# Mutating a minibinder against a DUF3896 family protein

The target is a DUF3896 family protein from Ectobacillus funiculus.

Target sequence: MKKSYSYDEIKELLEQEKQKLIQQLKERKLTSKEQQTLHMSIANYEYILELVDMNHFNRGLQRSSQKKRK

Starting binder: SKLKKFKKIIKALISVFAEDSPEADEAKDIVDEVVEEKKDSDDIREVGNEIIDELTEEFEDDPEFLQSIKEAIKALAGIFS

The two are predicted to dock like this:
Amino acid sequence: MKKSYSYDEIKELLEQEKQKLIQQLKERKLTSKEQQTLHMSIANYEYILELVDMNHFNRGLQRSSQKKRK
Amino acid sequence: SKLKKFKKIIKALISVFAEDSPEADEAKDIVDEVVEEKKDSDDIREVGNEIIDELTEEFEDDPEFLQSIKEAIKALAGIFS
């Protein structure tokens, strides 16, 4: 509960997880179903990465400071 | 386990989508509570849907956060199901 992730940290985490799946596509002999499952999972990671970017840059542009109270 | 990783990534996304705030802490607590309640479940989509339902009730005043976290949870559930 105490671990907080920065934008850079979550991007790196998700990119690493996505790359693991991409590497499986390259290295393994997979059935058509297994290939499709990996492609769908990779697309899901890419979508999440887009959400992270949109939230990071959109929130930064719209409100560079929220109600910050100490 | 898949459920533990699912929980970890969701909590990390909350830190980014809601920034560091009391609301983000509340959202993370909701995730912890649902995952603990359903720790014996093999149905990641069910756990994700319950998290979405609870966050929807608590965060109806922040539709951008809610939309982002709901979409992320759905995508993660698709990965881990």
């Amino acid at each position: 509960m105490k671990k907080s992730y920065s934008y850079d940290e979550i991007k790196e985490l998700l990119e690493q997880e996505k790359q693991k799946l991409i590497q499986q596509l390259k290295e393994r002999k997979l059935t058509s179903k297994e290939q499709q499952t990996l492609h769908m999972s990779i697309a899901n990671y890419e979508y999440i990465l887009e959400l992270v970017d949109m939230n990071h840059f959109n929130r930064g542009l719209q409100r560079s400071s929220q109600k910050k109270r100490k | 386990s898949k459920l533990k990783k699912f929980k970890k990534i969701i909590k990390a996304l909350i830190s980014v989508f809601a920034e560091d705030s009391p609301e983000a802490d509340e959202a993370k607590d909701i995730v912890d509570e649902v995952v603990e309640e359903k720790k014996d479940s093999d149905d990641i989509r069910e756990v994700g849907n319950e998290i979405i339902d609870e966050l929807t009730e608590e965060f109806e005043d922040d539709p951008e956060f809610l939309q982002s976290i709901k979409e992320a949870i759905k995508a993660l559930a698709g990965i881990f199901s």

All structures and binding effects here come from computed models of the complex, not from measurements.

## Step 1: L13I, D29W, F80V

Binder Leu13, in helix 1, rests against target Ile10 and Ile48. Asp29 in helix 2 has no lasting contact, and Phe80 in helix 4 grazes target Tyr45. Together, the mutations are predicted to hurt binding.

Ile13 keeps only Ile10, while Trp29 and Val80 find no steady partner. A β-branched side chain may fit position 13 less well, but the other mutations could also contribute. The starting design remains the baseline.

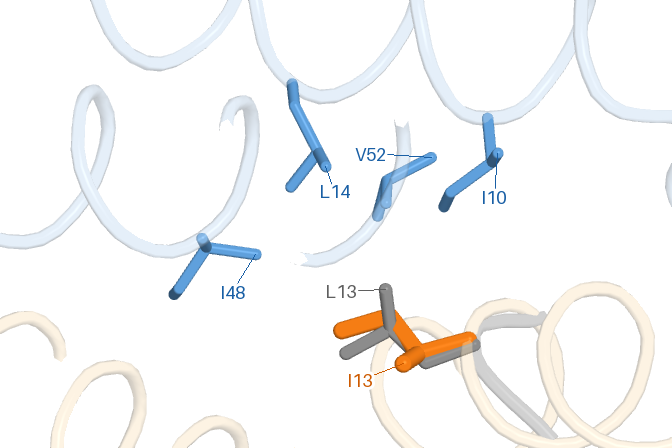
L13I with target Ile10, Leu14, Ile48 and Val52, showing the old side chain in gray, the new one in orange and the target's residues in blue. Each close-up shows one of several predicted models, with close polar atoms joined by dashes; some don't hold up in repeat predictions, and the text doesn't count them.

## Step 2: F17M, E71R, L76F

Binder Phe17 lies against target Leu51, Val52 and Asn55, with a backbone hydrogen bond to Arg59. In helix 4, Glu71 contacts and hydrogen-bonds to target Tyr47, and Leu76 meets Ile48. The binder bearing these mutations is predicted to engage the target far less tightly than the baseline does.

The model cannot place it reliably, so its contacts are unknown. Losing the ring at 17 or crowding position 76 could disturb the hydrophobic fit. The baseline stays.

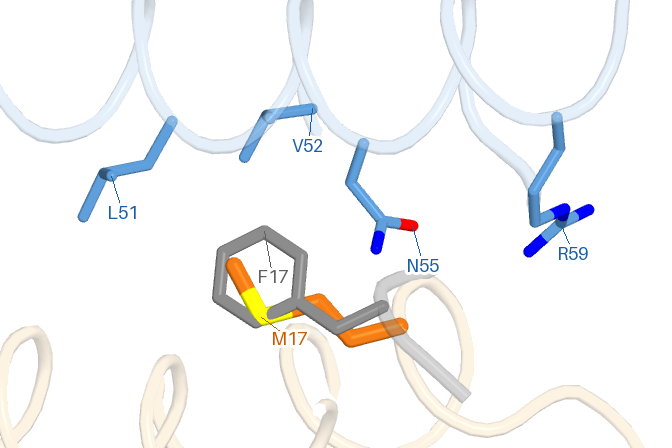
F17M with target Leu51, Val52, Asn55 and Arg59.

## Step 3: K11Y, S68N

Binder Lys11 has no steady partner, and Ser68 hydrogen-bonds to target Asn55. Carrying both mutations, the binder forms a predicted interaction that roughly matches the baseline's.

Tyr11 only brushes target Lys2, Lys3 and Tyr5. Asn68 preserves the bond to Asn55, suggesting that either small polar residue serves there. Neither mutation is kept.

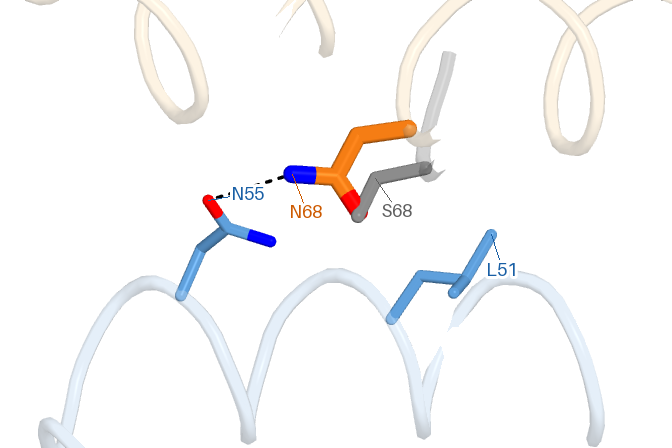
S68N with target Leu51 and Asn55.

## Step 4: E64Q, G78N

These mutations lie in binder helix 4, where Glu64 skims target Arg63 and Gly78 skims Asn44. The pair is predicted to help binding and becomes the baseline.

Gln64 lightly touches target Gln62, Asn78 stays marginal at Asn44, and binder Leu13 loses Ile10. These contacts do not explain the gain, though replacing glycine may steady the helix.

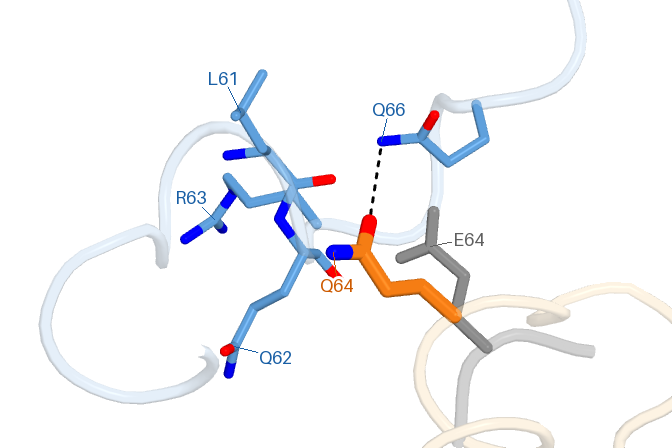
E64Q with target Leu61, Gln62, Arg63 and Gln66.

## Step 5: L13T, A72S

Binder Leu13 now leans on target Ile48, while Ala72 in helix 4 sits just within reach of Ile48 and Leu51. The binder bearing this pair is expected to engage the target much less tightly than the baseline does, and the pair is dropped.

Thr13 contacts Ile10 instead, and Ser72 keeps alanine's faint contacts. Threonine is β-branched, like the isoleucine of step 1, and also polar, so it probably suits this hydrophobic patch poorly.

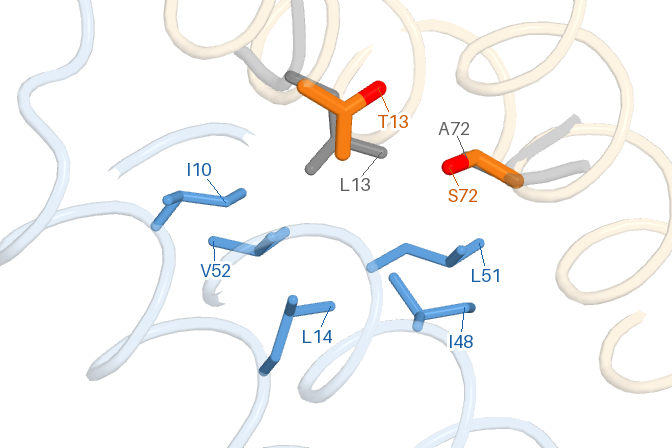
L13T and A72S with target Ile10, Leu14, Ile48, Leu51 and Val52.

## Step 6: K11Y, A72S

Binder Lys11 still lacks a partner, and Ala72 borders target Ile48 and Leu51. With these mutations, the computed interaction is about as strong as the baseline's.

Tyr11 again skims the target's N-terminal loop, and Ser72 sits much as alanine does. Serine appears tolerated, which points to L13T as the main problem in step 5. The baseline is unchanged.

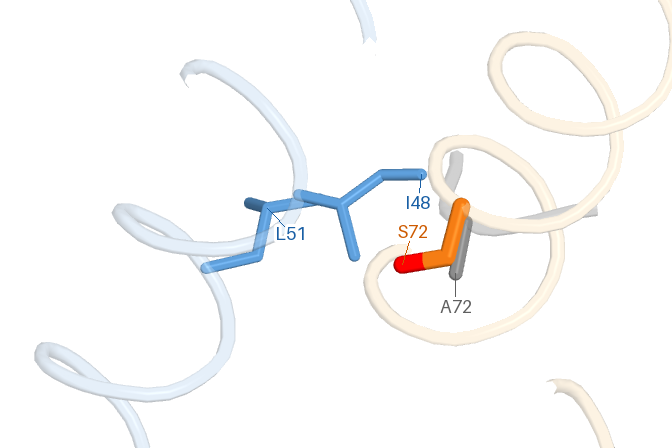
A72S with target Ile48 and Leu51.

## Step 7: K8Q, K11Y, K28I

Binder Lys8 grazes target Tyr5, while Lys11 and Lys28, the latter in helix 2, touch nothing consistently. Replacing these lysines is predicted to help binding, and all three mutations enter the baseline.

Gln8 hydrogen-bonds to target Tyr5, Tyr11 settles against Met1, Lys3 and Tyr5, and Ile28 meets Lys3. Binder Ser15 bonds to the Tyr5 backbone, and Leu13 shifts from Ile48 to Ile10. Removing positive charge may let the target's lysine-rich N-terminal loop lie against the binder. K11Y brings no gain in steps 3 and 6, so any benefit from it seems to need the accompanying mutations.

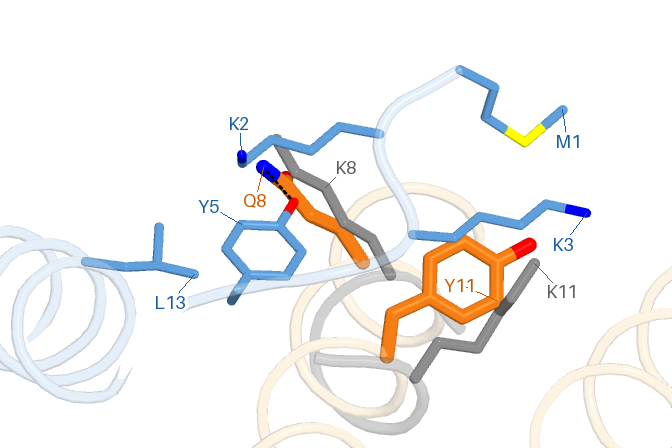
K11Y and K8Q with target Met1, Lys2, Lys3, Tyr5 and Leu13.

## Step 8: Q64E, F80K

Binder Gln64 and Phe80 make glancing contact with target Gln62 and Tyr45, respectively. The binder bearing both mutations is predicted to engage the target about as tightly as the baseline does.

Glu64 has no steady partner. Lys80 reaches target Thr37 and makes a backbone hydrogen bond with Ser41, but binder Glu19 loses its salt bridge to Arg59. Gains and losses may cancel, and neither mutation is kept.

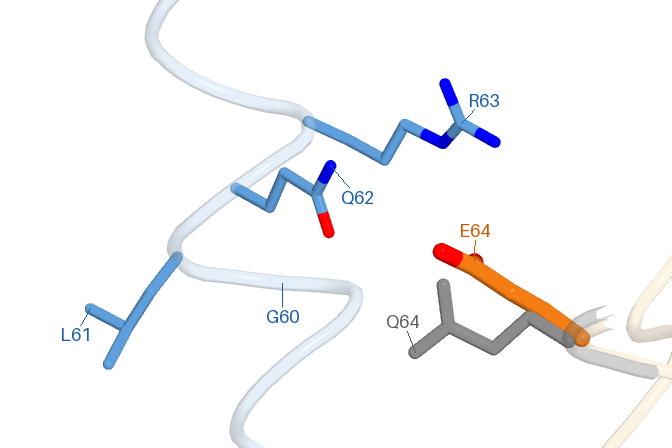
Q64E with target Gly60, Leu61, Gln62 and Arg63.

## Step 9: Y11I, E71V

Binder Tyr11 covers target Met1, Lys3 and Tyr5, and Glu71 hydrogen-bonds to Tyr47. Carrying these mutations, the binder forms a weaker predicted interaction than the baseline, which stays.

Ile11 loses hold of the loop, probably because it lacks the ring's reach and broad face. Val71 touches target Tyr47 and Leu51 but gives up the hydrogen bond, so the cost cannot be assigned to one position.

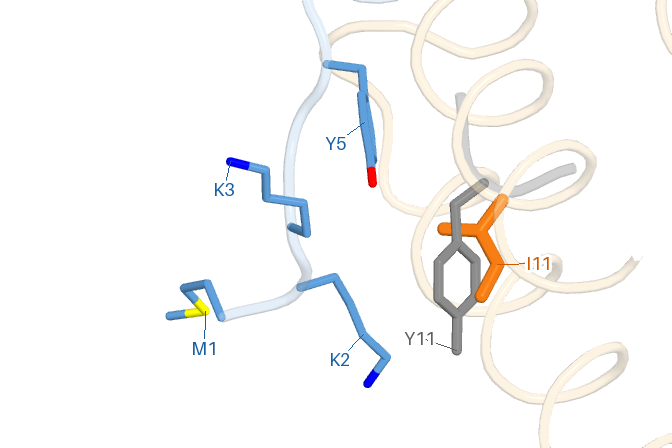
Y11I with target Met1, Lys2, Lys3 and Tyr5.

## Step 10: Y11K, D32H, A72L

Binder Tyr11 lies along the target's N-terminal loop, Asp32 in helix 2 forms a salt bridge with target Lys3, and Ala72 borders Ile48 and Leu51. This set is predicted to hurt binding severely and is discarded.

No dependable binding arrangement emerges. Plausibly, the first two mutations loosen the loop while leucine overfills the space at 72.

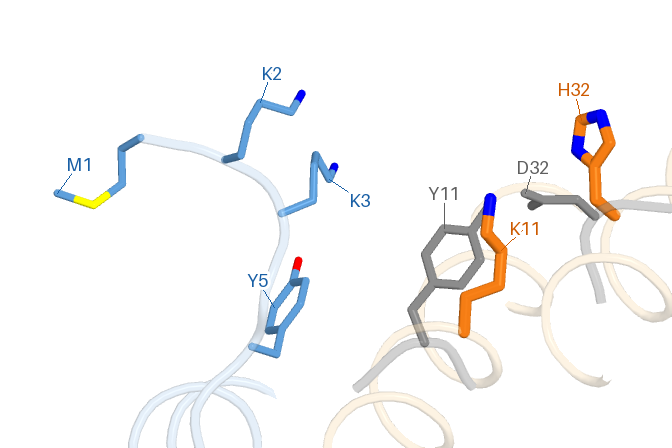
Y11K and D32H with target Met1, Lys2, Lys3 and Tyr5.

## Step 11: K7Q, D32Q

Binder Lys7 just reaches target Met1, and Asp32 pairs with Lys3. The binder bearing both glutamines is predicted to engage the target more tightly than the baseline does, and replaces it.

Gln7 makes fuller contact with Met1, Gln32 hydrogen-bonds to Lys3, and binder Gln8 adds contact with target Leu13. Removing another lysine may ease repulsion near the positively charged loop.

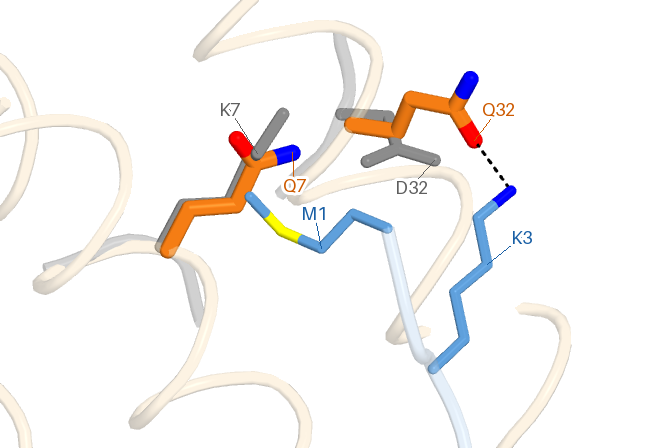
D32Q and K7Q with target Met1 and Lys3.

## Step 12: Q32D, E71R

Binder Gln32 and Glu71 hydrogen-bond to target Lys3 and Tyr47, respectively. With both mutated, the modelled interaction roughly matches the baseline's, and neither change is kept.

Asp32 restores the salt bridge, and Arg71 lies against Tyr47 without a hydrogen bond. Either polar partner seems to suit Lys3, hinting that K7Q matters more in step 11.

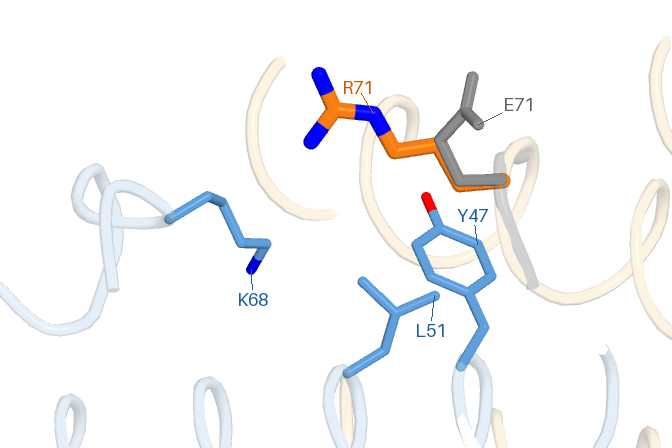
E71R with target Tyr47, Leu51 and Lys68.

## Step 13: E71R, A72S

Binder Glu71 bonds to target Tyr47, and neighboring Ala72 skims Ile48 and Leu51. This pair is predicted to leave binding essentially unchanged, so the baseline stays.

Arg71 retains contact with Tyr47, and Ser72 remains marginal. The hydrogen bond appears dispensable when a long side chain still covers the ring. F17M or L76F is therefore the likelier cause of the loss in step 2.

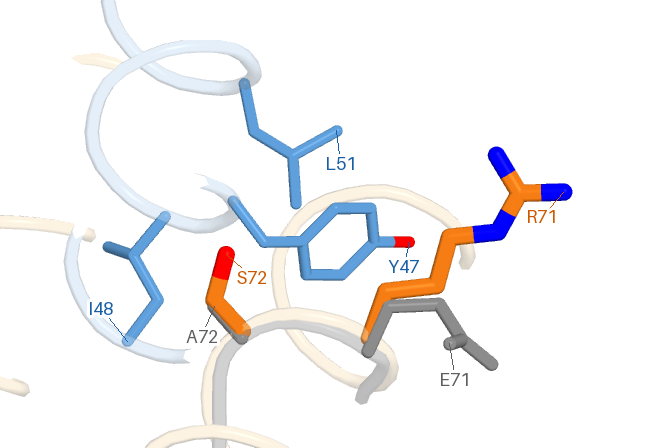
E71R and A72S with target Tyr47, Ile48 and Leu51.

## Step 14: K4R, E71R

Binder Lys4 in helix 1 rests on target Met1, and Glu71 on Tyr47. The binder bearing both arginines is expected to engage the target about as tightly as the baseline does.

Arg4 keeps Met1, and Arg71 touches Tyr47 and Leu51. Their long aliphatic stems probably substitute for the old ones. Neither is carried forward.

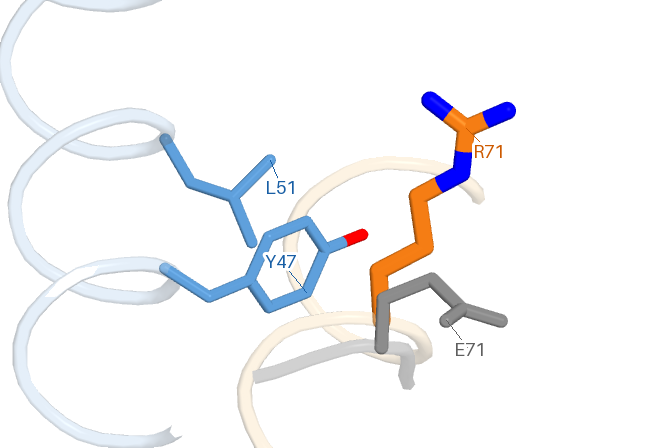
E71R with target Tyr47 and Leu51.

## Step 15: Q8I, Q32F, N78Q

Binder Gln8 hydrogen-bonds to target Tyr5 and touches Leu13, Gln32 bonds to Lys3, and Asn78 grazes Asn44. Carrying these mutations, the binder forms a far weaker predicted interaction than the baseline, which stays.

Ile8 only brushes Tyr5, Phe32 has no steady partner, and binder Lys4 and Gln7 lose Met1. Gln78 gains a hydrogen bond to Asn44, but this apparently cannot offset losing the polar hold on the loop.

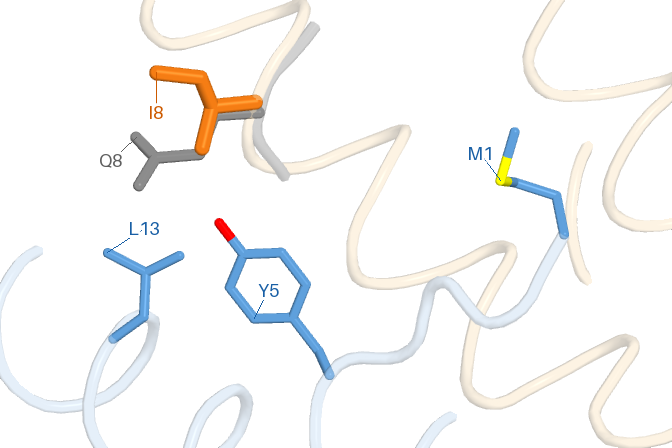
Q8I with target Met1, Tyr5 and Leu13.

## Step 16: Q7M, A72D

Binder Gln7 lies against target Met1, and Ala72 borders Ile48 and Leu51. These mutations are predicted to hurt binding greatly and are dropped.

Met7 makes no lasting contact. Asp72 presses on target Leu51, which binder Phe17 no longer touches. A charge in this hydrophobic patch is probably costly, though the loss of Met1 contacts may contribute.

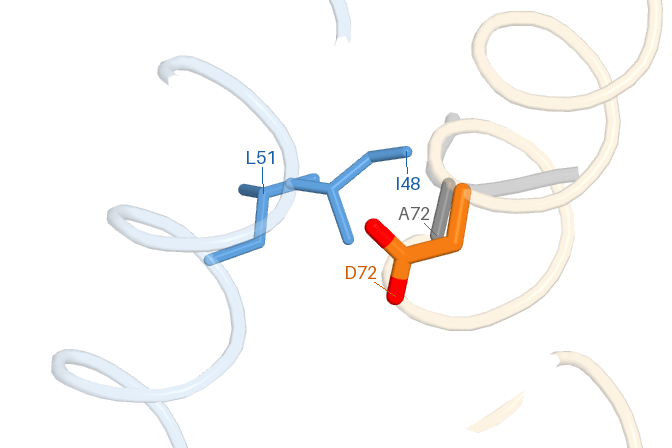
A72D with target Ile48 and Leu51.

## The resulting design

The best design is the baseline from step 11, carrying K7Q, K8Q, K11Y, K28I, D32Q, E64Q and G78N. It is predicted to bind far better than the starting design, with a confidently modelled interface.

Final binder: SKLKKFQQIIYALISVFAEDSPEADEAIDIVQEVVEEKKDSDDIREVGNEIIDELTEEFEDDPQFLQSIKEAIKALANIFS

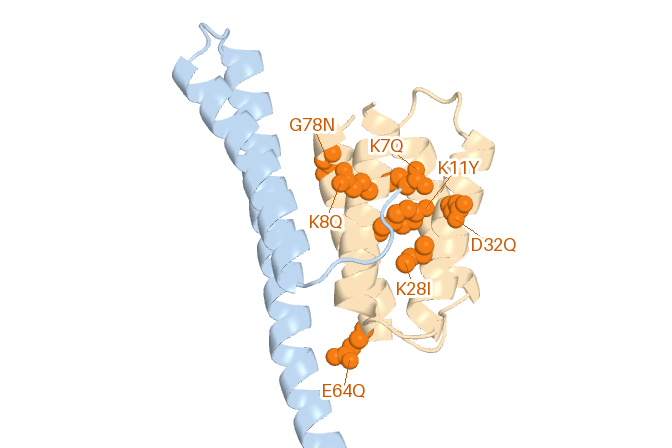
The whole final complex, with the target in pale blue, the binder in pale orange and side chains that differ from the start as orange spheres.

## What the predictions favor

The predictions favor a hydrophobic center. Binder Ala12, Leu13 and Val16 cover target Ile10, Phe17 covers Leu51 and Val52, and Ala75, Leu76 and Ile79 follow the target helix from Ser41 to Ile48. Around it, binder Lys5 pairs with target Glu17, serine or asparagine at 68 bonds to Asn55, and glutamate or arginine at 71 lies against Tyr47.

At the target's N-terminal loop, they favor fewer binder lysines: glutamine at 7 and 8, tyrosine at 11, isoleucine at 28, and glutamine or aspartate at 32 to meet Lys3. Gln64 and Asn78 are favored as a pair, for reasons the contacts leave open.

Most evidence comes from combined mutations, so the cautions are inferences. They point to keeping Phe17 and Leu76, avoiding β-branched residues at 13, avoiding hydrophobic replacements at 7, 8 and 32, and keeping position 72 small and uncharged, as alanine or serine.